# Reshaping a nanobody against a DUF4404 protein

Our target is a DUF4404 family protein from Burkholderiales, or possibly one domain of it: MSQVDRLIEQHILESESHLRHIDELMDQARETSAPLHPALQARLSEIDQMRQAVADDLAGLRMDTGSGDPVQVRSTLQTLGAELEKALAAVMDTGRH

Our starting nanobody is: QVQLQESGGGLVQAGGSLRLSCAASGSSGIINFMGWYRQAPGKQREFVAISYSSLTLYAGSVKGRFTISRDNAKNTVYLQMNSLEPEDTAVYYCNVRYKGVDYWGQGTQVTVSA

The two are predicted to dock like this:
């Protein structure tokens, strides 16, 4: 396996980890918080739309179909995860009052 | 190699508007990821807006006030900033990701006075 192949594989593995984390947070939010908070539902929908597009590109990288960019995919998933965490934190703070 | 040229920053009073531009040159095709980040003094660089393919996403603090747009024929991304607040004061960076490489602009200063 070449140096380049190892770096691409690392990006894919990191991206799959970010995607699993996003999915876990979204599942948790849908079960507990989103039904009570329409603004959270709207934000989850926005994040999920971009998540779906990036997940399709990630699947293409894994299958070596050449459509996705490993850096774009990883960085976008990191951003989505961070935004999802911010949205959940804001609701949890509100729920404590 | 992609080169980025940012413009449009400056000094504006609270409630005012600015439009940032970032032109990407040196690519042989359409750039699918273009975005804006900002860094205020003493803070970490933070996400502002991204355009991924045909989708957009904004930081919660700027949604409704800022609009990202792009002109694919010119490989140029714009950030229209309305209803500016002093908290928007920062250096704004254009970010482009193309063929496995991450490109950053030099940054343009935006200062919003009370």
């Amino acid at each position: 396996m070449s140096q380049v192949d190892r770096l691409i594989e690392q990006h894919i593995l990191e991206s799959e980890s970010h995607l699993r984390h996003i999915d876990e947070l979204m599942d948790q939010a849908r079960e507990t918080s989103a039904p009570l908070h329409p603004a959270l539902q709207a934000r989850l929908s926005e994040i999920d739309q971009m998540r779906q597009a990036v997940a399709d590109d990630l699947a293409g990288l894994r299958m070596d179909t050449g459509s996705g960019d490993p850096v774009q995919v990883r960085s976008t998933l990191q951003t989505l995860g961070a935004e999802l965490e911010k949205a959940l934190a804001a609701v949890m703070d509100t729920g404590r009052h | 190699q992609v080169q980025l040229q940012e413009s449009g920053g400056g000094l504006v009073q609270a409630g005012g508007s600015l439009r940032l531009s970032c032109a990407a040159s040196g690519s042989s095709g359409i750039i699918n990821f273009m975005g804006w980040y900002r860094q205020a003094p003493g803070k970490q660089r933070e996400f502002v807006a991204i355009s991924y393919s045909s989708l957009t996403l904004y930081a919660g603090s700027v949604k409704g006030r800022f609009t990202i747009s792009r002109d694919n024929a010119k490989n140029t991304v714009y950030l229209q900033m309305n209803s500016l607040e002093p908290e928007d004061t920062a250096v704004y960076y254009c970010n482009v990701r193309y063929k496995g490489v991450d490109y950053w602009g030099q940054g343009t200063q935006v200062t919003v006075s009370a």

The site is mostly helical, running from target R43 to D57 and from P70 to E83, with D69 in a loop. Numbering is sequential along each chain, not by an antibody scheme. Every structure and effect we discuss is computed, not measured.

We change only the binder, and compare each mutant with the incumbent, the best design so far.

## L55H and L57M

We begin in CDR2, with L to H at position 55 and L to M at position 57. Both leucines rest against target M50. The predicted verdict is sharply reduced binding. The mutant cannot be placed reliably, so its contacts are unknown. Histidine may be too polar beside methionine, though either change could be responsible.

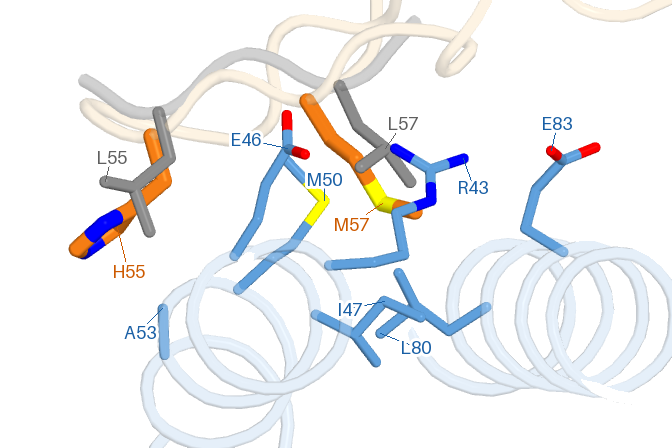
L55H and L57M near target M50 and A53, with old side chains gray, new ones orange and target residues blue. In every panel, a dashed line is a polar contact in that particular model; only those that persist from model to model count as bonds in the text.

## R97F and K99D

In CDR3, we try R to F at position 97 and K to D at position 99. R97 lies against target Q72 and S75, and backbone hydrogen bonds join R97 to Q72 and K99 to target D69. The predicted association is strongly disfavored relative to the incumbent. No dependable pose emerges. Perhaps acidic D69 repels the aspartate.

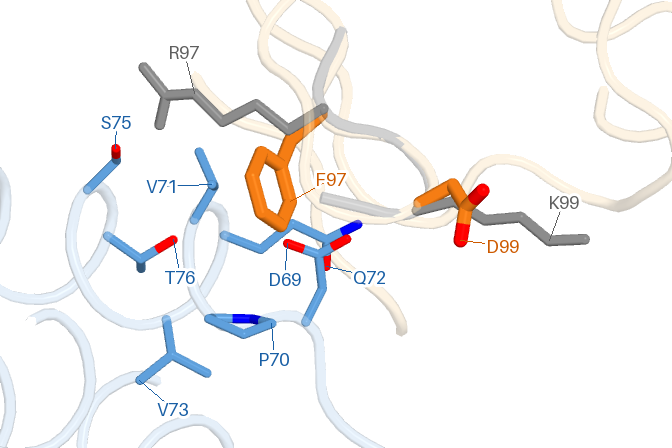
R97F and K99D, overlaid on the incumbent's pose near target D69, Q72 and S75.

## I50E and Y52R

Next come I to E at position 50 and Y to R at position 52. Both CDR2 residues touch target M50. Y52 also reaches A53, V54, Q72 and T76, and hydrogen-bonds to D57. The pair appears to impair predicted binding severely. Placement is uncertain, but burying two charges against a largely nonpolar patch would probably be costly.

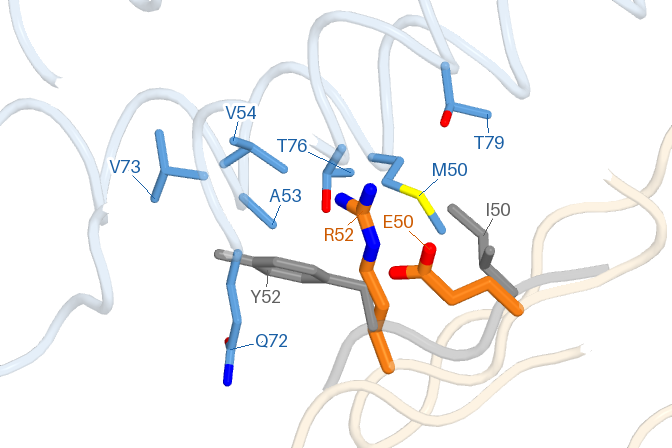
I50E and Y52R, overlaid on the incumbent's pose near target M50, V54 and T76.

## L57N

Now a single change, L to N at position 57, a neighbor of target M50. By the model's reckoning, this is a much weaker binder than the incumbent. It has no trustworthy pose. Asparagine is close to leucine in size but polar, suggesting that hydrophobic character matters here.

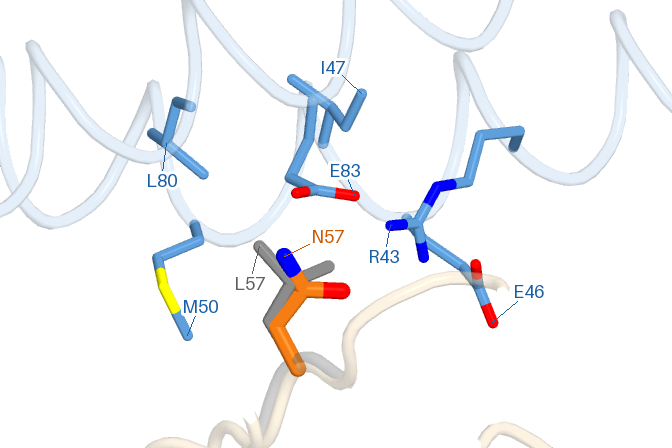
L57N, overlaid on the incumbent's pose near target R43, I47 and M50.

## L55I and Y98W

Here we pair L to I at position 55, beside target M50, with Y to W at position 98, which only grazes target D69 and Q72. The computed verdict is reduced binding. The geometry is unresolved, and either isoleucine's different branching or tryptophan's bulk could be the cause.

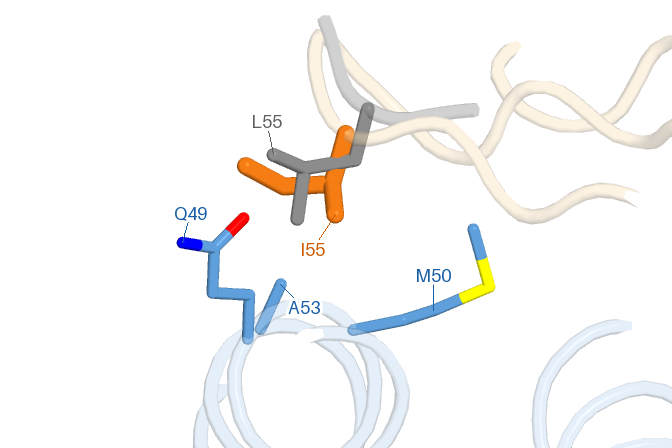
L55I near target Q49, M50 and A53.

## N32I and L55V

We take N to I at position 32, a CDR1 residue brushing target Q72, with L to V at position 55, against target M50. The modelled association is less favorable than the incumbent's. Without a secure pose, we can only suspect that the shorter valine covers M50 less well.

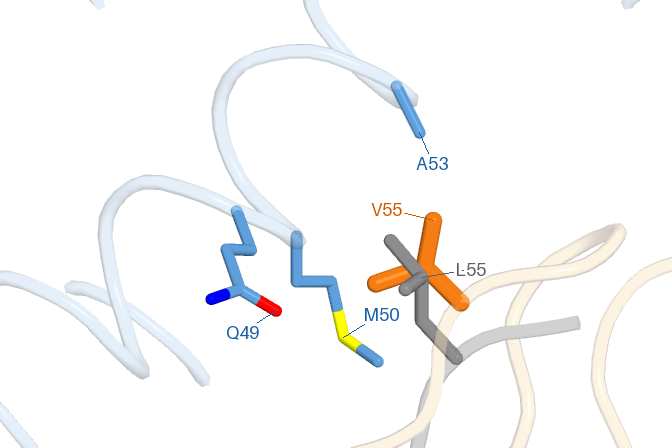
L55V near target Q49, M50 and A53.

## L57N and G100R

This mutant combines L to N at position 57, by target M50, with G to R at position 100, whose backbone hydrogen-bonds to target D69. Predicted binding suffers badly, and no clear pose forms. L57N alone gives a large drop too, so we learn little about the arginine.

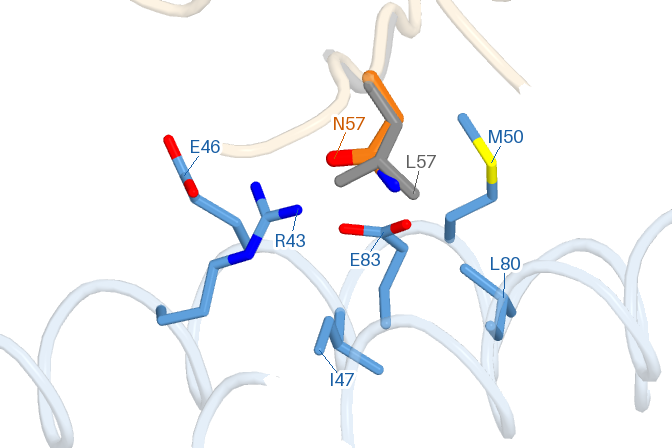
L57N, overlaid on the incumbent's pose near target R43, M50 and L80.

## F33H and Y52I

Two aromatics change: F to H at position 33, against target Q72, and Y to I at position 52, which spans target M50 to T76 and bonds to D57. The model rates this binder far weaker. Its contacts are undetermined, but isoleucine lacks both tyrosine's reach and its hydroxyl, which may contribute.

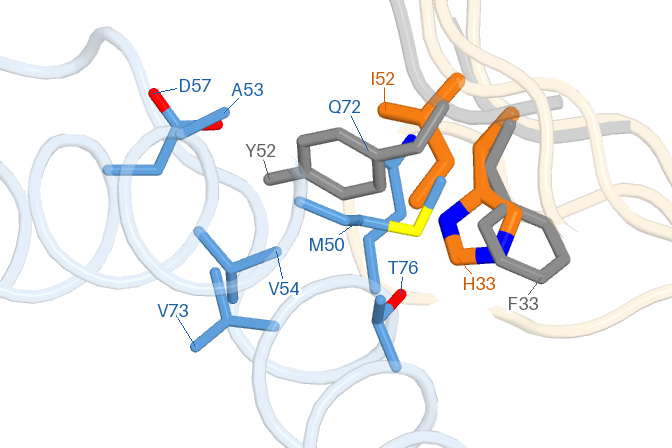
F33H and Y52I, overlaid on the incumbent's pose near target M50, D57 and Q72.

## N32R and K99M

Consider N to R at position 32, at the fringe of target Q72, with K to M at position 99, backbone-bonded to target D69. The predicted verdict is weaker binding. Methionine could in principle keep a backbone bond, and with no reliable pose the loss goes unexplained.

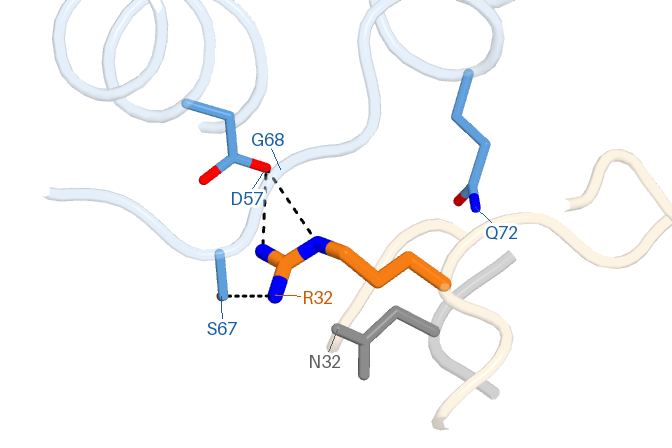
N32R near target D57, G68 and Q72.

## Y52N and L57P

We change Y to N at position 52 and L to P at position 57. Both residues contact target M50, and the tyrosine also bonds to D57. The computed association is heavily disfavored, with no settled pose. Asparagine offers much less packing surface, and proline may distort the backbone.

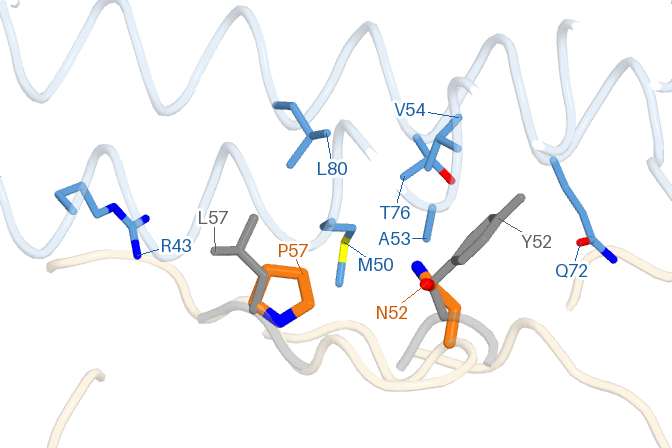
Y52N and L57P, overlaid on the incumbent's pose near target M50, V54 and T76.

## L55N

Now L to N at position 55, alone, where leucine leans on target M50. This change appears to impair predicted binding. The placement is again doubtful. Position 55 seems to prefer a nonpolar side chain too, though the penalty is smaller than at 57.

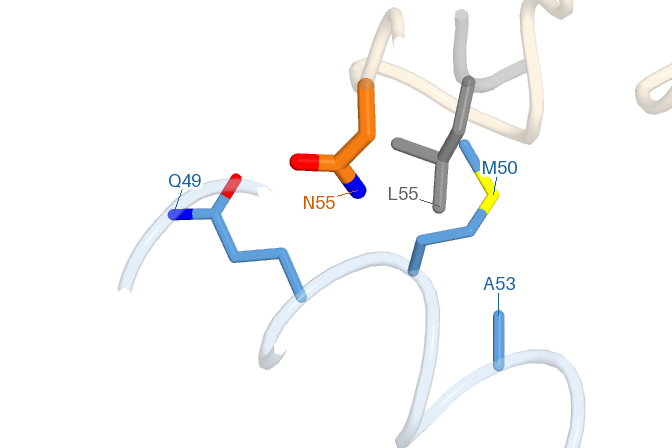
L55N near target Q49, M50 and A53.

## Y52D and L55S

Next are Y to D at position 52 and L to S at position 55. Both cover target M50, with Y52 also bonding to D57. By the model's reckoning, the mutant binds more weakly. It lacks a credible pose. Smaller polar side chains probably leave M50 exposed, and aspartate may repel D57.

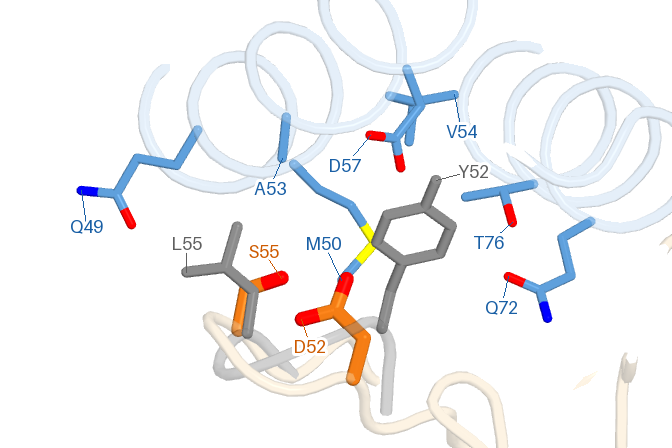
Y52D and L55S, overlaid on the incumbent's pose near target M50, A53 and D57.

## I31R and F33A

In CDR1, we make I to R at position 31, which has no consistent target contact, and F to A at position 33, against target Q72. The predicted verdict is improved binding, and this mutant becomes the incumbent.

R31 still makes no regular contact. A33 keeps touching Q72 and adds a backbone hydrogen bond to it. Elsewhere, binder K63 no longer sits near the like charge of target R43, while binder G100 loses its bond to D69. Removing the ring may let the backbone approach Q72, but we cannot separate the two changes.

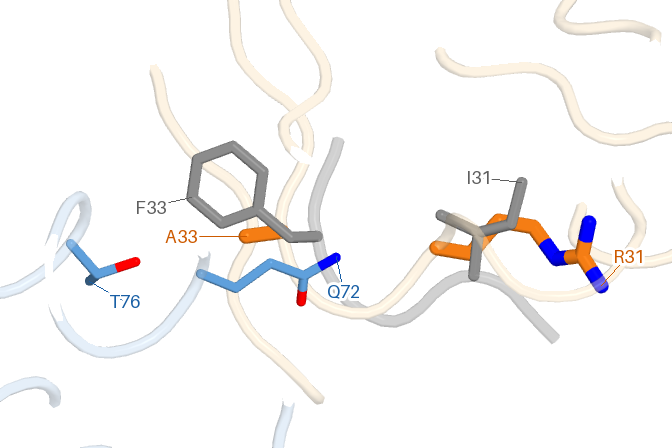
I31R and F33A, with target Q72 and T76.

## Y58F

With R31 and A33 in place, we try Y to F at position 58, whose backbone hydrogen-bonds to target R43. The predicted association is favored over the incumbent's, so we keep F58.

The backbone bond survives. Binder I50 now also meets target T79, and binder L57 meets R43, while binder R97 loses its backbone bond to Q72. Only a hydroxyl is gone, so the benefit may come indirectly, through a small shift in packing.

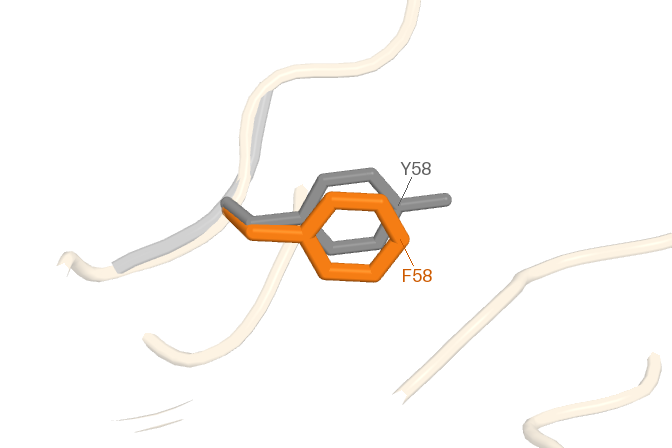
A close-up of Y58F.

## Y52F and Y98R

We now pair Y to F at position 52, target D57's hydrogen-bond partner, with Y to R at position 98, which skims target D69. The changes appear to weaken modelled binding greatly.

F52 packs against the same target residues but cannot hydrogen-bond to D57, and R98 remains peripheral. The missing hydroxyl is the natural suspect, although the arginine may share the blame.

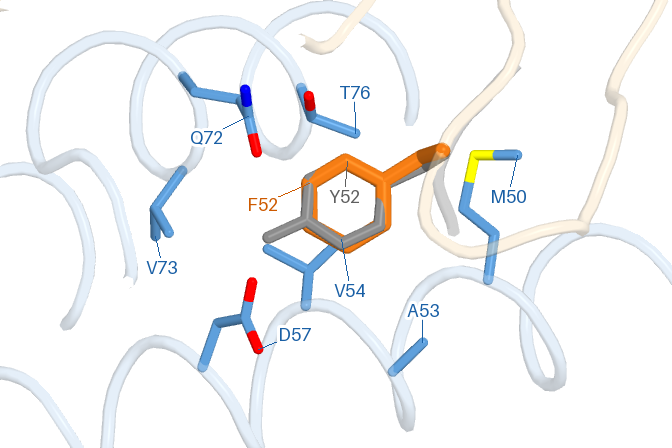
Y52F among target M50, V54, D57 and Q72.

## R97K and G100Q

Take R to K at position 97, which now touches and hydrogen-bonds to target S75, and G to Q at position 100, only just reaching target D69 and V71. The model expects a stronger binder, and both changes carry forward.

K97 gives up the hydrogen bond but lies along target V71, Q72 and S75. Q100 restores the backbone bond to D69 and rests on P70. Broader contact around the start of this helix plausibly helps, though neither change is tested alone.

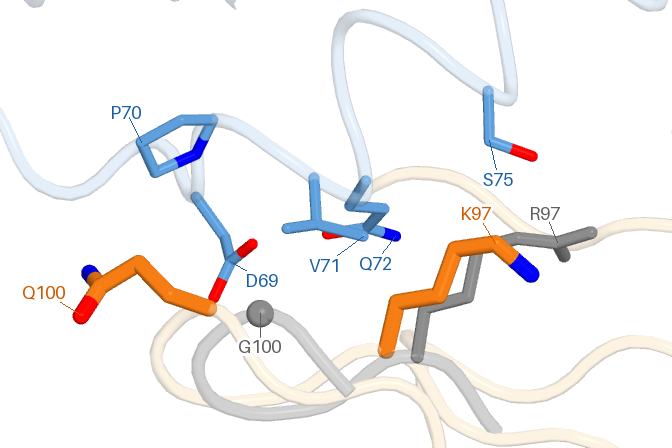
R97K and G100Q beside target D69, P70, V71, Q72 and S75.

## A59I and K99R

Here we have A to I at position 59, in faint contact with target R43 and E83, and K to R at position 99, backbone-bonded to target D69. The computed verdict is reduced binding.

I59 stays marginal, and R99 loses regular contact with the target, although binder I50 gains T76. The lost D69 bond may matter, and keeping the positive charge is not enough to preserve it in this mutant.

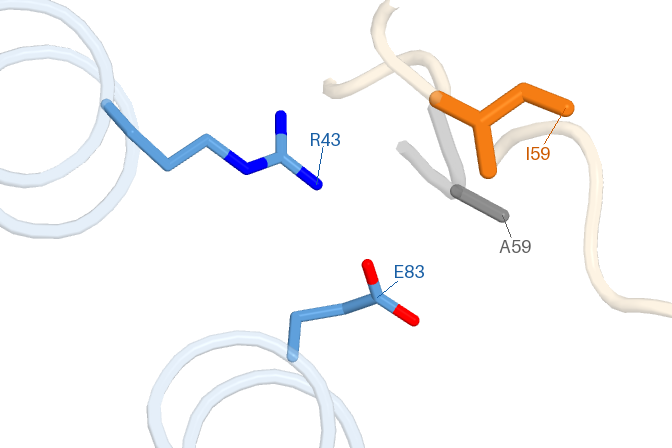
A59I near target R43 and E83.

## Y52M

We change Y to M at position 52, where the ring contacts target M50, A53, V54, D57, Q72, V73 and T76 and its hydroxyl bonds to D57. The predicted association is disfavored relative to the incumbent.

The methionine touches only target M50 and V54. This single change suggests that hydrophobicity alone cannot replace a ring that bridges two helices and supplies a hydrogen bond.

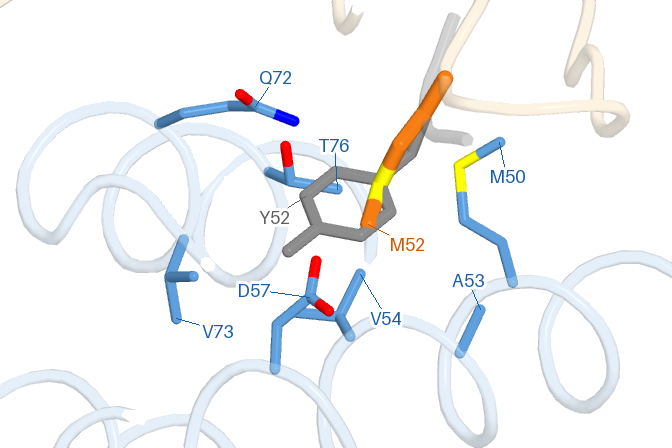
Y52M among target M50, V54, D57 and T76.

## What this target wants

The best design overall carries I31R, F33A, Y58F, R97K and G100Q: QVQLQESGGGLVQAGGSLRLSCAASGSSGIRNAMGWYRQAPGKQREFVAISYSSLTLFAGSVKGRFTISRDNAKNTVYLQMNSLEPEDTAVYYCNVKYKQVDYWGQGTQVTVSA

Its predicted binding is far better than the starting nanobody's, with moderate confidence in the modelled interface.

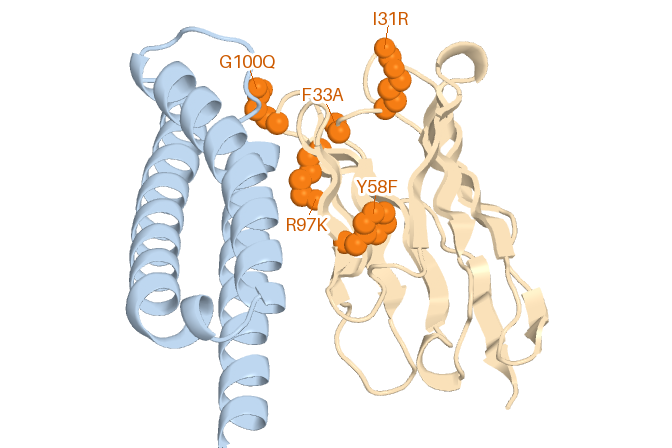
The final complex, with the target pale blue, the binder pale orange and the changed side chains as orange spheres.

The predictions favor nonpolar cover for target M50, supplied by binder I50, L55 and L57, and a tyrosine at 52 that spans the helices and bonds to target D57. In the framework, binder F47 rests on target T79 and E83, and binder K63 forms a salt bridge with target E46, though neither position is varied here.

At the edges, they favor phenylalanine at 58, with its backbone bonded to target R43, and lysine at 97 with glutamine at 100, lying along target P70 to S75. Binder K99 and Q100 hold target D69 through backbone bonds. In CDR1, the favored pairing is a small alanine at 33 with arginine at 31.

The predictions argue against polar or charged replacements around target M50. Every mutant that replaces binder Y52, L55, L57 or K99 also fares worse, though most carry a second change, so those are the residues to leave in place.